# Swapping side chains on a nanobody against ClpS

The nanobody studied here covers a mostly helical surface of ClpS, the bacterial adapter protein of the ATP-dependent Clp protease. Two helical stretches make up the patch, mixing oily side chains with serines and acidic groups.

Target sequence: MTEEKSNQQVQTDVEIKEPSRYNVLFMNDDYTPIDFVQSLLVDIFYHKPDDSEELAKLIHEKGKAIVGTYTYEVAEQKSIESTTMARSAGHPLQVTIEQE

Starting nanobody: QVQLQESGGGSVQPGGSLTLSCAASGYTDSIIIMGWFRQAPGKENEGVAAILKRSGYTTYADSVKGRFTISRDNAKDTVYLRMNSLKPEDTAIYYCASNGFNFNLRGEWDYWGQGTQVTVSS

In silico complex, binder last:
Amino acid sequence: MTEEKSNQQVQTDVEIKEPSRYNVLFMNDDYTPIDFVQSLLVDIFYHKPDDSEELAKLIHEKGKAIVGTYTYEVAEQKSIESTTMARSAGHPLQVTIEQE
Amino acid sequence: QVQLQESGGGSVQPGGSLTLSCAASGYTDSIIIMGWFRQAPGKENEGVAAILKRSGYTTYADSVKGRFTISRDNAKDTVYLRMNSLKPEDTAIYYCASNGFNFNLRGEWDYWGQGTQVTVSS
């Protein structure tokens, strides 16, 4: 018996429950410029400029911060966009996803 | 789809100025980055400048820093390239491009205009 597709989960619950949510995190590093981080927060995550400045400070002070919470597909796309832009600009910014 | 239309090219003397415009149309809400590239005769295409639409964050090729300025007017879905102190080596076809995820002016970009000629000669 087992387990499989145990429901659970799955099909019956989907009709009522909201989809799982995923956090996108930016990790601090010593090389990625803070103004570049702020530009991603504005252009990809749609934060207002003042909020992006505070969030960038939080990333620096705490080592990481959640920059947005989305469904898995949206979180994945925004993580890919952020990483692609960072690497093309020569920055090692690490972007990760974790379930809320 | 996004369409890009450049304008403002022409002939000028060395030391002169020109401003290029690039108007975007179609599904412009999808645009994150717009930029300018140029190709001189016998040379490879090179990036000139780029701007992030929402933040206004910019980058420039070293060869044009201090002489060229990229700006945008989001209400018109238009970007501009103000070119000052023009030199003969700036002679090229200038292309507008958008929706790349490579900010360093060397990436593959999704949409391109048809180009506008800039000629700088004595």

Residues are numbered sequentially along each chain, not by an antibody scheme. Each design makes swaps in the binding loops (CDR1, CDR2 and CDR3) of the parent, the best design so far. All structures and outcomes are computed rather than measured, so real binding may differ.

## I33A

In CDR1, I33 rests against target M85. What happens when it shrinks to alanine?

Prediction: The swap is strongly deleterious, and the nanobody has no reliable placement on ClpS. Alanine is probably too short to cover the oily methionine.

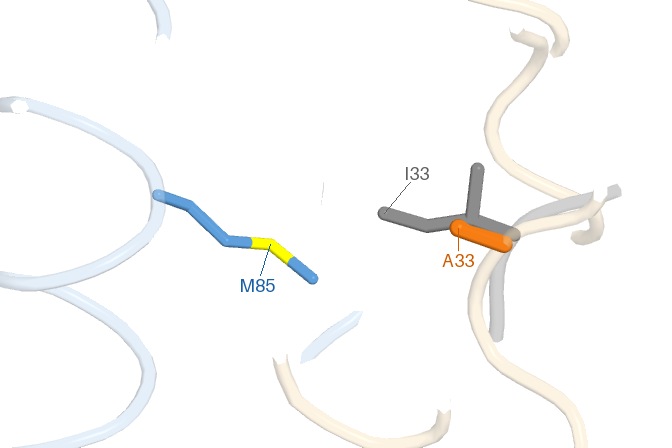
I33A beside target M85, with the old side chain gray, the new one orange and the target blue. Each close-up shows one of several predicted models, with close polar atoms joined by dashes; the description keeps to bonds found in a majority of the models.

## Y57D + F103S

In CDR2, Y57 lies across target D35, F36 and S39, while the backbone of F103 in CDR3 hydrogen-bonds to target S88. How do small polar replacements fare?

Prediction: They come out far behind, with no dependable bound structure. Losing the rings may cost packing, and aspartate may repel target D35.

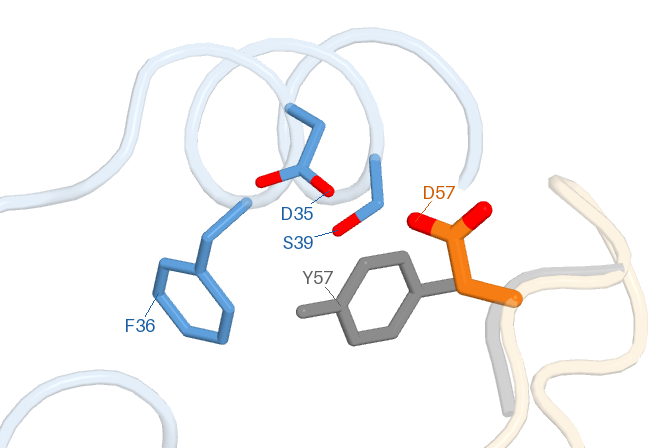
Y57D overlaid on the parent's pose, near target D35, F36 and S39.

## L52M + K53R

In CDR2, L52 presses on target D43, which K53 only grazes. What do methionine and arginine change?

Prediction: The pair is beneficial, and this design becomes the parent. M52 reaches target F36 and M85 as well as D43, while R53 stays peripheral. Flexible methionine may help by spanning both helices, though neither swap is tested alone.

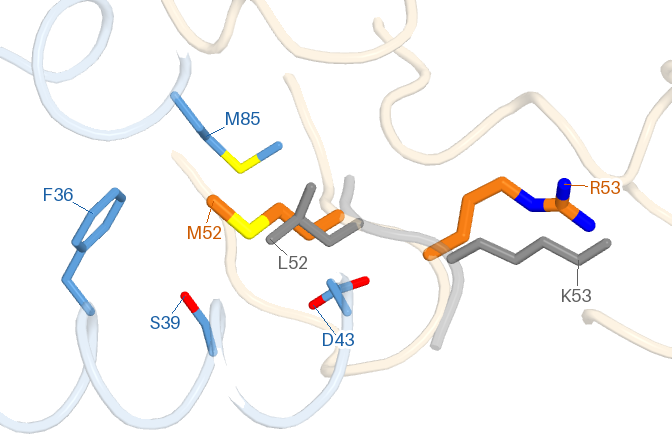
L52M + K53R with target F36, S39, D43 and M85.

## R53Q + R54L + F101N

In CDR2, R53 skims target D43, and R54 contacts target V42, D43 and Y46. In CDR3, F101 covers target E81 and M85. What follows from swapping all three?

Prediction: The calculation strongly disfavors this design. L54 loses arginine's hydrogen bond to the target V42 backbone, and N101 makes no lasting contact. Lost nonpolar packing at 101 is a plausible cause.

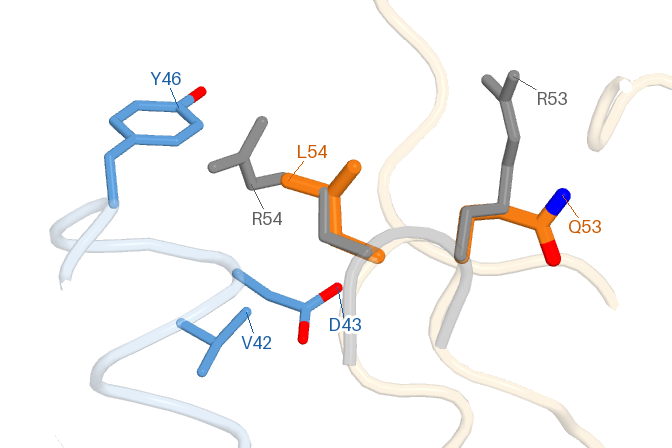
R53Q + R54L with target V42, D43 and Y46.

## N102V

In CDR3, N102 only brushes target S88. Does valine make a difference?

Prediction: It comes out far ahead and is carried forward. V102 hardly meets the target either, but binder M52 gains contact with target S39, and binder N104 gains a hydrogen bond to the target S88 backbone. Local contacts don't explain the result; perhaps branched valine steadies the loop.

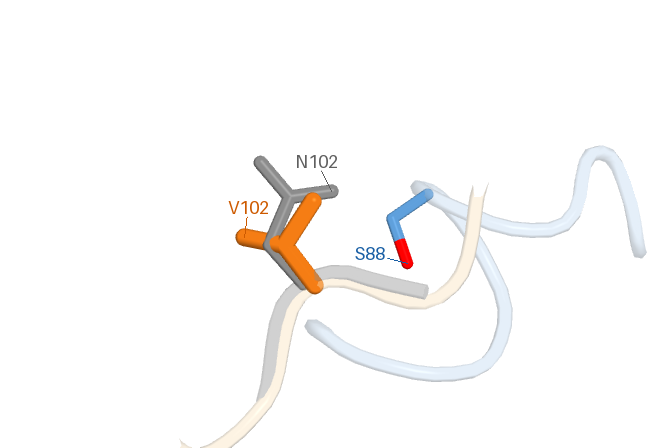
N102V beside target S88.

## I32T + F103G + N104S

In CDR1, I32 touches target D43. In CDR3, F103 and N104 hydrogen-bond to target S88, and F103 also meets target A89. How do smaller residues do?

Prediction: They are heavily disfavored, leaving the nanobody's position uncertain. Glycine may loosen CDR3 while the shorter side chains give up packing.

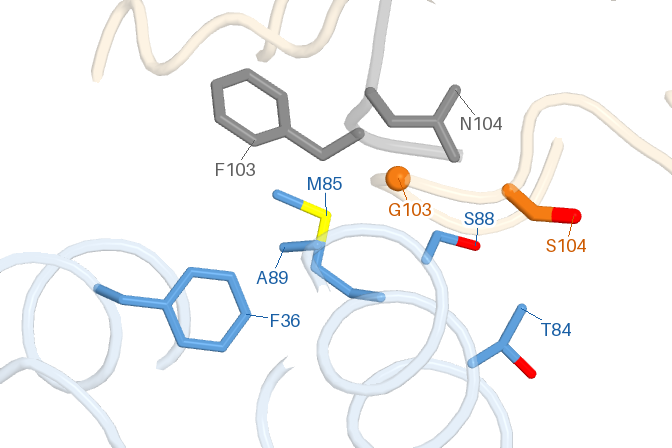
F103G + N104S with target F36, T84, M85, S88 and A89.

## Y57S + F103I

Binder Y57 covers target D35, F36 and S39, and binder F103 sits by target S88 and A89. Can serine and isoleucine stand in?

Prediction: The design falls far behind, without a convincing complex. Isoleucine keeps position 103 oily, so the loss may reflect its shape, the missing tyrosine, or both.

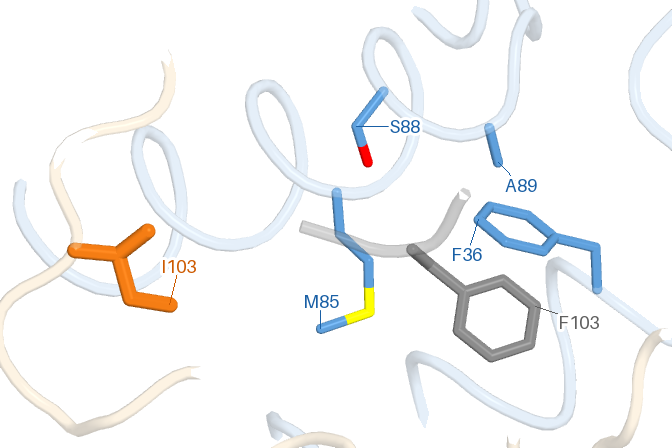
F103I overlaid on the parent's pose, near target F36, M85, S88 and A89.

## R54Q + Y57N + N104D

Binder R54 and N104 hydrogen-bond to the target backbone at V42 and S88 respectively, and binder Y57 lies against target F36 and its neighbors. What do two amides and an acid do here?

Prediction: The effect is severely deleterious, and no trustworthy arrangement emerges. A more negative binder may suit this acidic surface poorly, and the tyrosine ring is again missing.

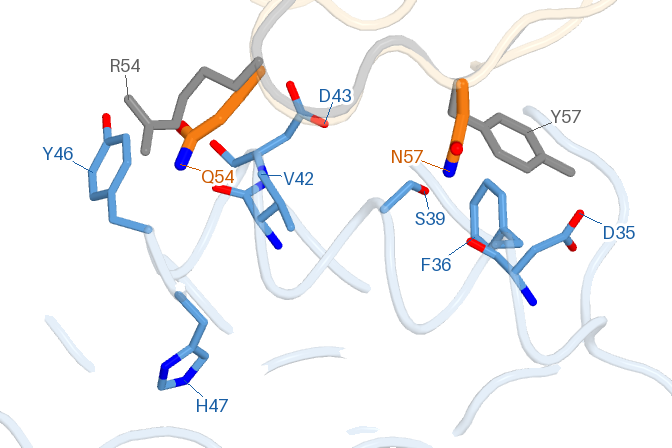
R54Q + Y57N overlaid on the parent's pose, near target D35, F36, S39, V42, D43 and Y46.

## I32R + G100R + F101L

Binder I32 contacts target D43. In CDR3, G100 grazes target M85, and F101 covers target E81, T84 and M85. How do two arginines and a leucine compare?

Prediction: The design comes out ahead and takes over as parent. Both arginines form salt bridges with target E81. R32 also hydrogen-bonds to the target D43 backbone and lies along D43, I44 and M85, while L101 keeps phenylalanine's partners. Complementing the acid probably helps, though the swaps share the credit.

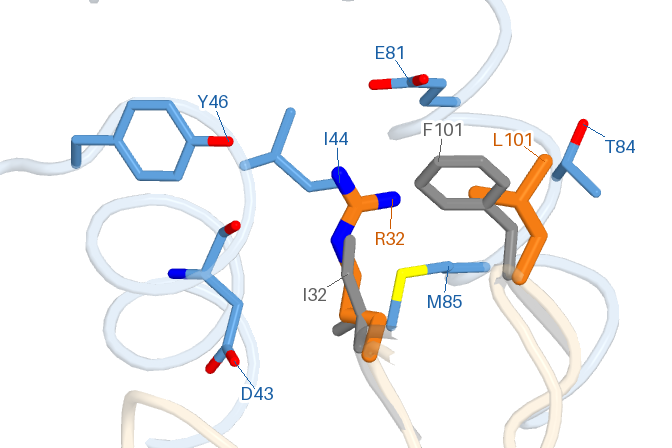
I32R + F101L with target D43, I44, Y46, E81, T84 and M85.

## I33Y + F103Q

Binder I33 rests on target M85, and binder F103 meets target S88 and A89. What do tyrosine and glutamine bring?

Prediction: The pair is sharply disfavored, with no reliable complex. Tyrosine may crowd the methionine, and glutamine may replace an oily ring poorly.

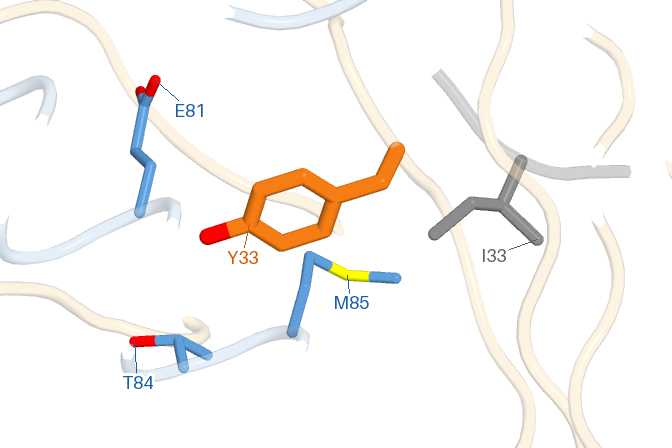
I33Y with target E81, T84 and M85.

## R32L

Binder R32 engages target D43, I44, E81 and M85. What if it becomes an uncharged leucine?

Prediction: The swap is about neutral, so the parent stays. L32 touches only target M85. Arginine's extra contacts appear dispensable, perhaps because binder R100 can still pair with target E81.

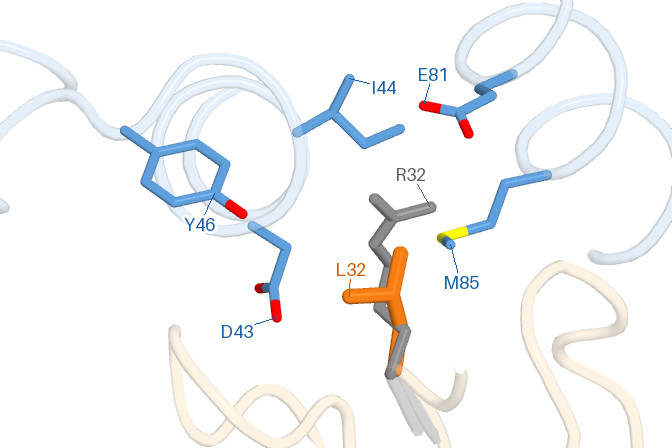
R32L with target D43, I44, Y46, E81 and M85.

## I33M + S55A + L101E

Binder I33 meets target M85, and binder L101 spans target E81, T84 and M85. In CDR2, S55 hydrogen-bonds to target D43. How does this trio of swaps fare?

Prediction: It lands far behind, with no settled placement. Alanine lacks serine's hydroxyl, and glutamate may repel target E81, but the individual effects can't be separated.

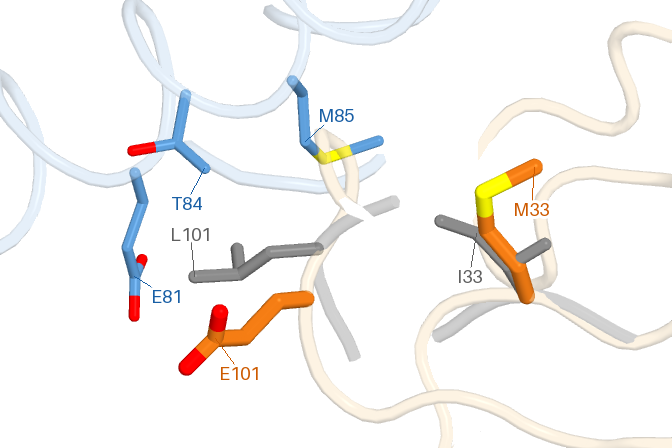
I33M + L101E overlaid on the parent's pose, near target E81, T84 and M85.

## S55N

Binder S55 nestles against target S39 and V42, hydrogen-bonding to target D43 through both backbone and side chain. Does asparagine behave alike?

Prediction: This single swap is strongly deleterious, and the bound arrangement becomes uncertain. Asparagine is also polar, so its size or bonding geometry is the likely problem.

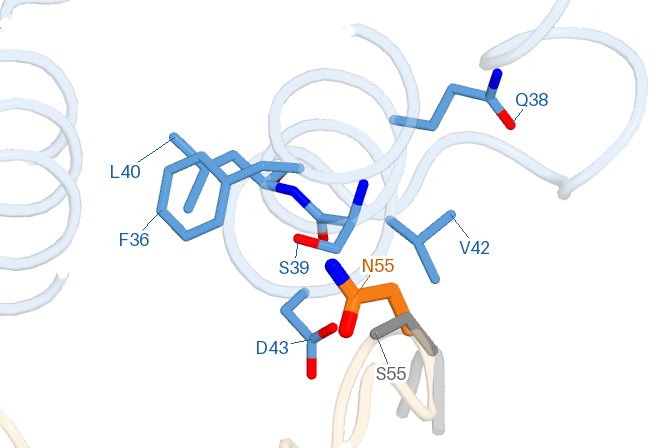
S55N overlaid on the parent's pose, near target S39, V42 and D43.

## I33A + Y57F + L101Y

Binder I33 and L101 both touch target M85, while binder Y57 covers target D35, F36 and S39. What comes of an alanine and two new aromatics?

Prediction: The design comes out far behind. F57 keeps tyrosine's contacts, but A33 and Y101 both lose target M85, and binder M52 loses target F36 and S39. Binder F103 shifts its packing from target A89 to M85. I33A, costly alone earlier, could be enough to explain this.

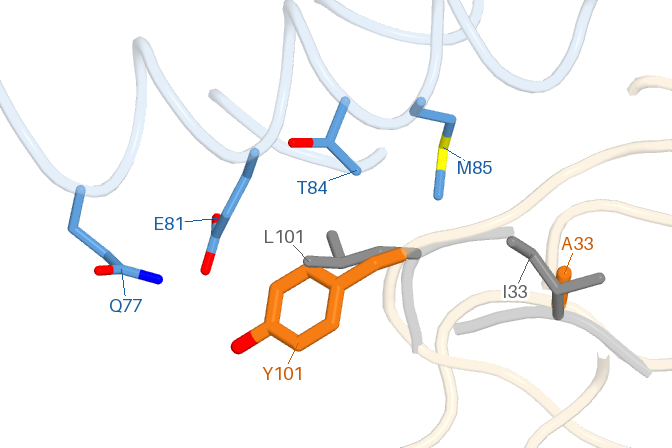
I33A + L101Y with target Q77, E81, T84 and M85.

## R54L + R100K + L101V

Binder R54 lies on target V42, D43 and Y46. Binder R100 pairs with target E81, and binder L101 covers target E81, T84 and M85. How do shorter side chains compare?

Prediction: They come out about level, and the parent is kept. L54 retains target D43 and Y46, K100 preserves the salt bridge, and V101 holds target E81 and T84. The important chemistry seems to survive, including position 54's backbone hydrogen bond, which needs no particular side chain.

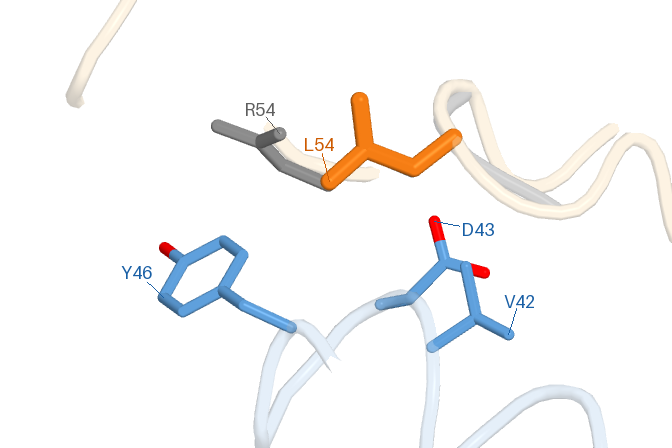
R54L with target V42, D43 and Y46.

## I33E + L101F

Binder I33 and L101 share target M85. What happens with glutamate and a return to phenylalanine?

Prediction: The calculation heavily disfavors the pair and finds no dependable placement. Earlier parents carry F101, so a charge beside the oily methionine is the likelier cause.

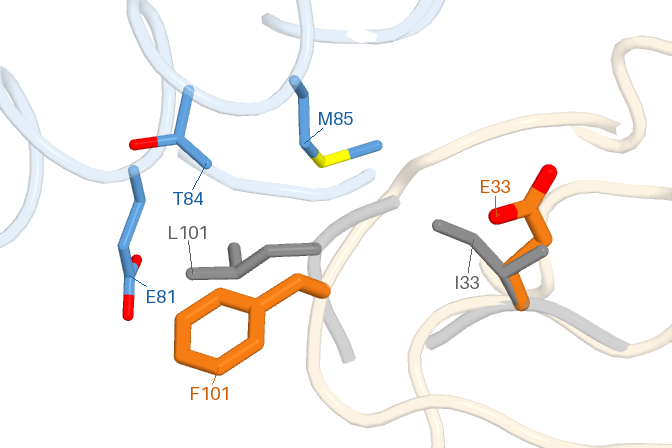
I33E + L101F overlaid on the parent's pose, near target E81, T84 and M85.

## R100Y

Binder R100 forms a salt bridge with target E81. What does tyrosine do in its place?

Prediction: It is roughly neutral, leaving the parent unchanged. Y100 leans on target E81 and hydrogen-bonds to it, while binder R32 loses its bond to the target D43 backbone. An uncharged hydrogen-bond donor apparently serves about as well.

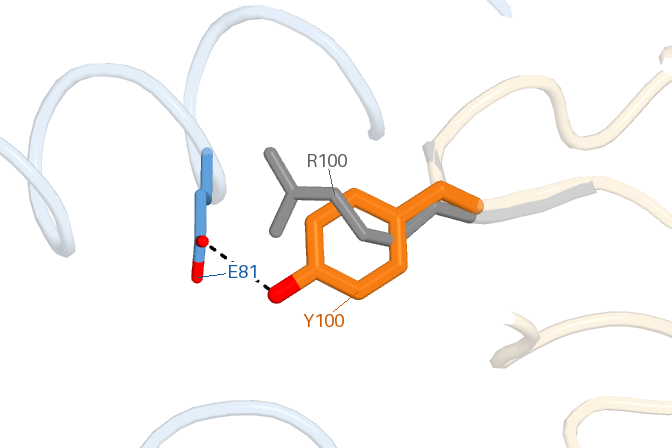
R100Y beside target E81.

## What ClpS wants from a binder

The best design carries I32R + L52M + K53R + G100R + F101L + N102V and comes out far ahead of the start in the prediction, with a confidently modelled interface.

Final nanobody: QVQLQESGGGSVQPGGSLTLSCAASGYTDSIRIMGWFRQAPGKENEGVAAIMRRSGYTTYADSVKGRFTISRDNAKDTVYLRMNSLKPEDTAIYYCASNRLVFNLRGEWDYWGQGTQVTVSS

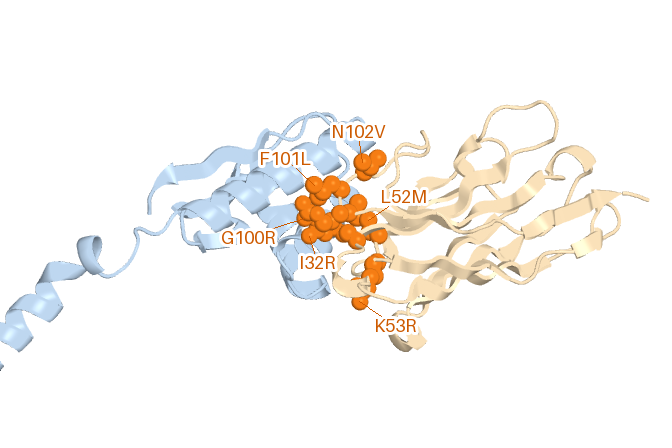
The final complex, with ClpS pale blue, the nanobody pale orange and side chains that differ from the start as orange spheres.

The predictions favor an oily center over target M85, with isoleucine at binder position 33, methionine at 52 reaching across to target F36, and a nonpolar residue at 101. Around it, they favor partners for the acids: a small serine at 55 for target D43, and a positive charge or hydrogen-bond donor at 100 for target E81. Valine is favored at 102 despite making little contact, while 32 and 54 tolerate leucine.

The calculations argue against shrinking binder I33 or enlarging S55, and probably against adding acids to this interface. Aromatic rings at binder positions 57 and 103 also look worth keeping, although neither position is changed alone.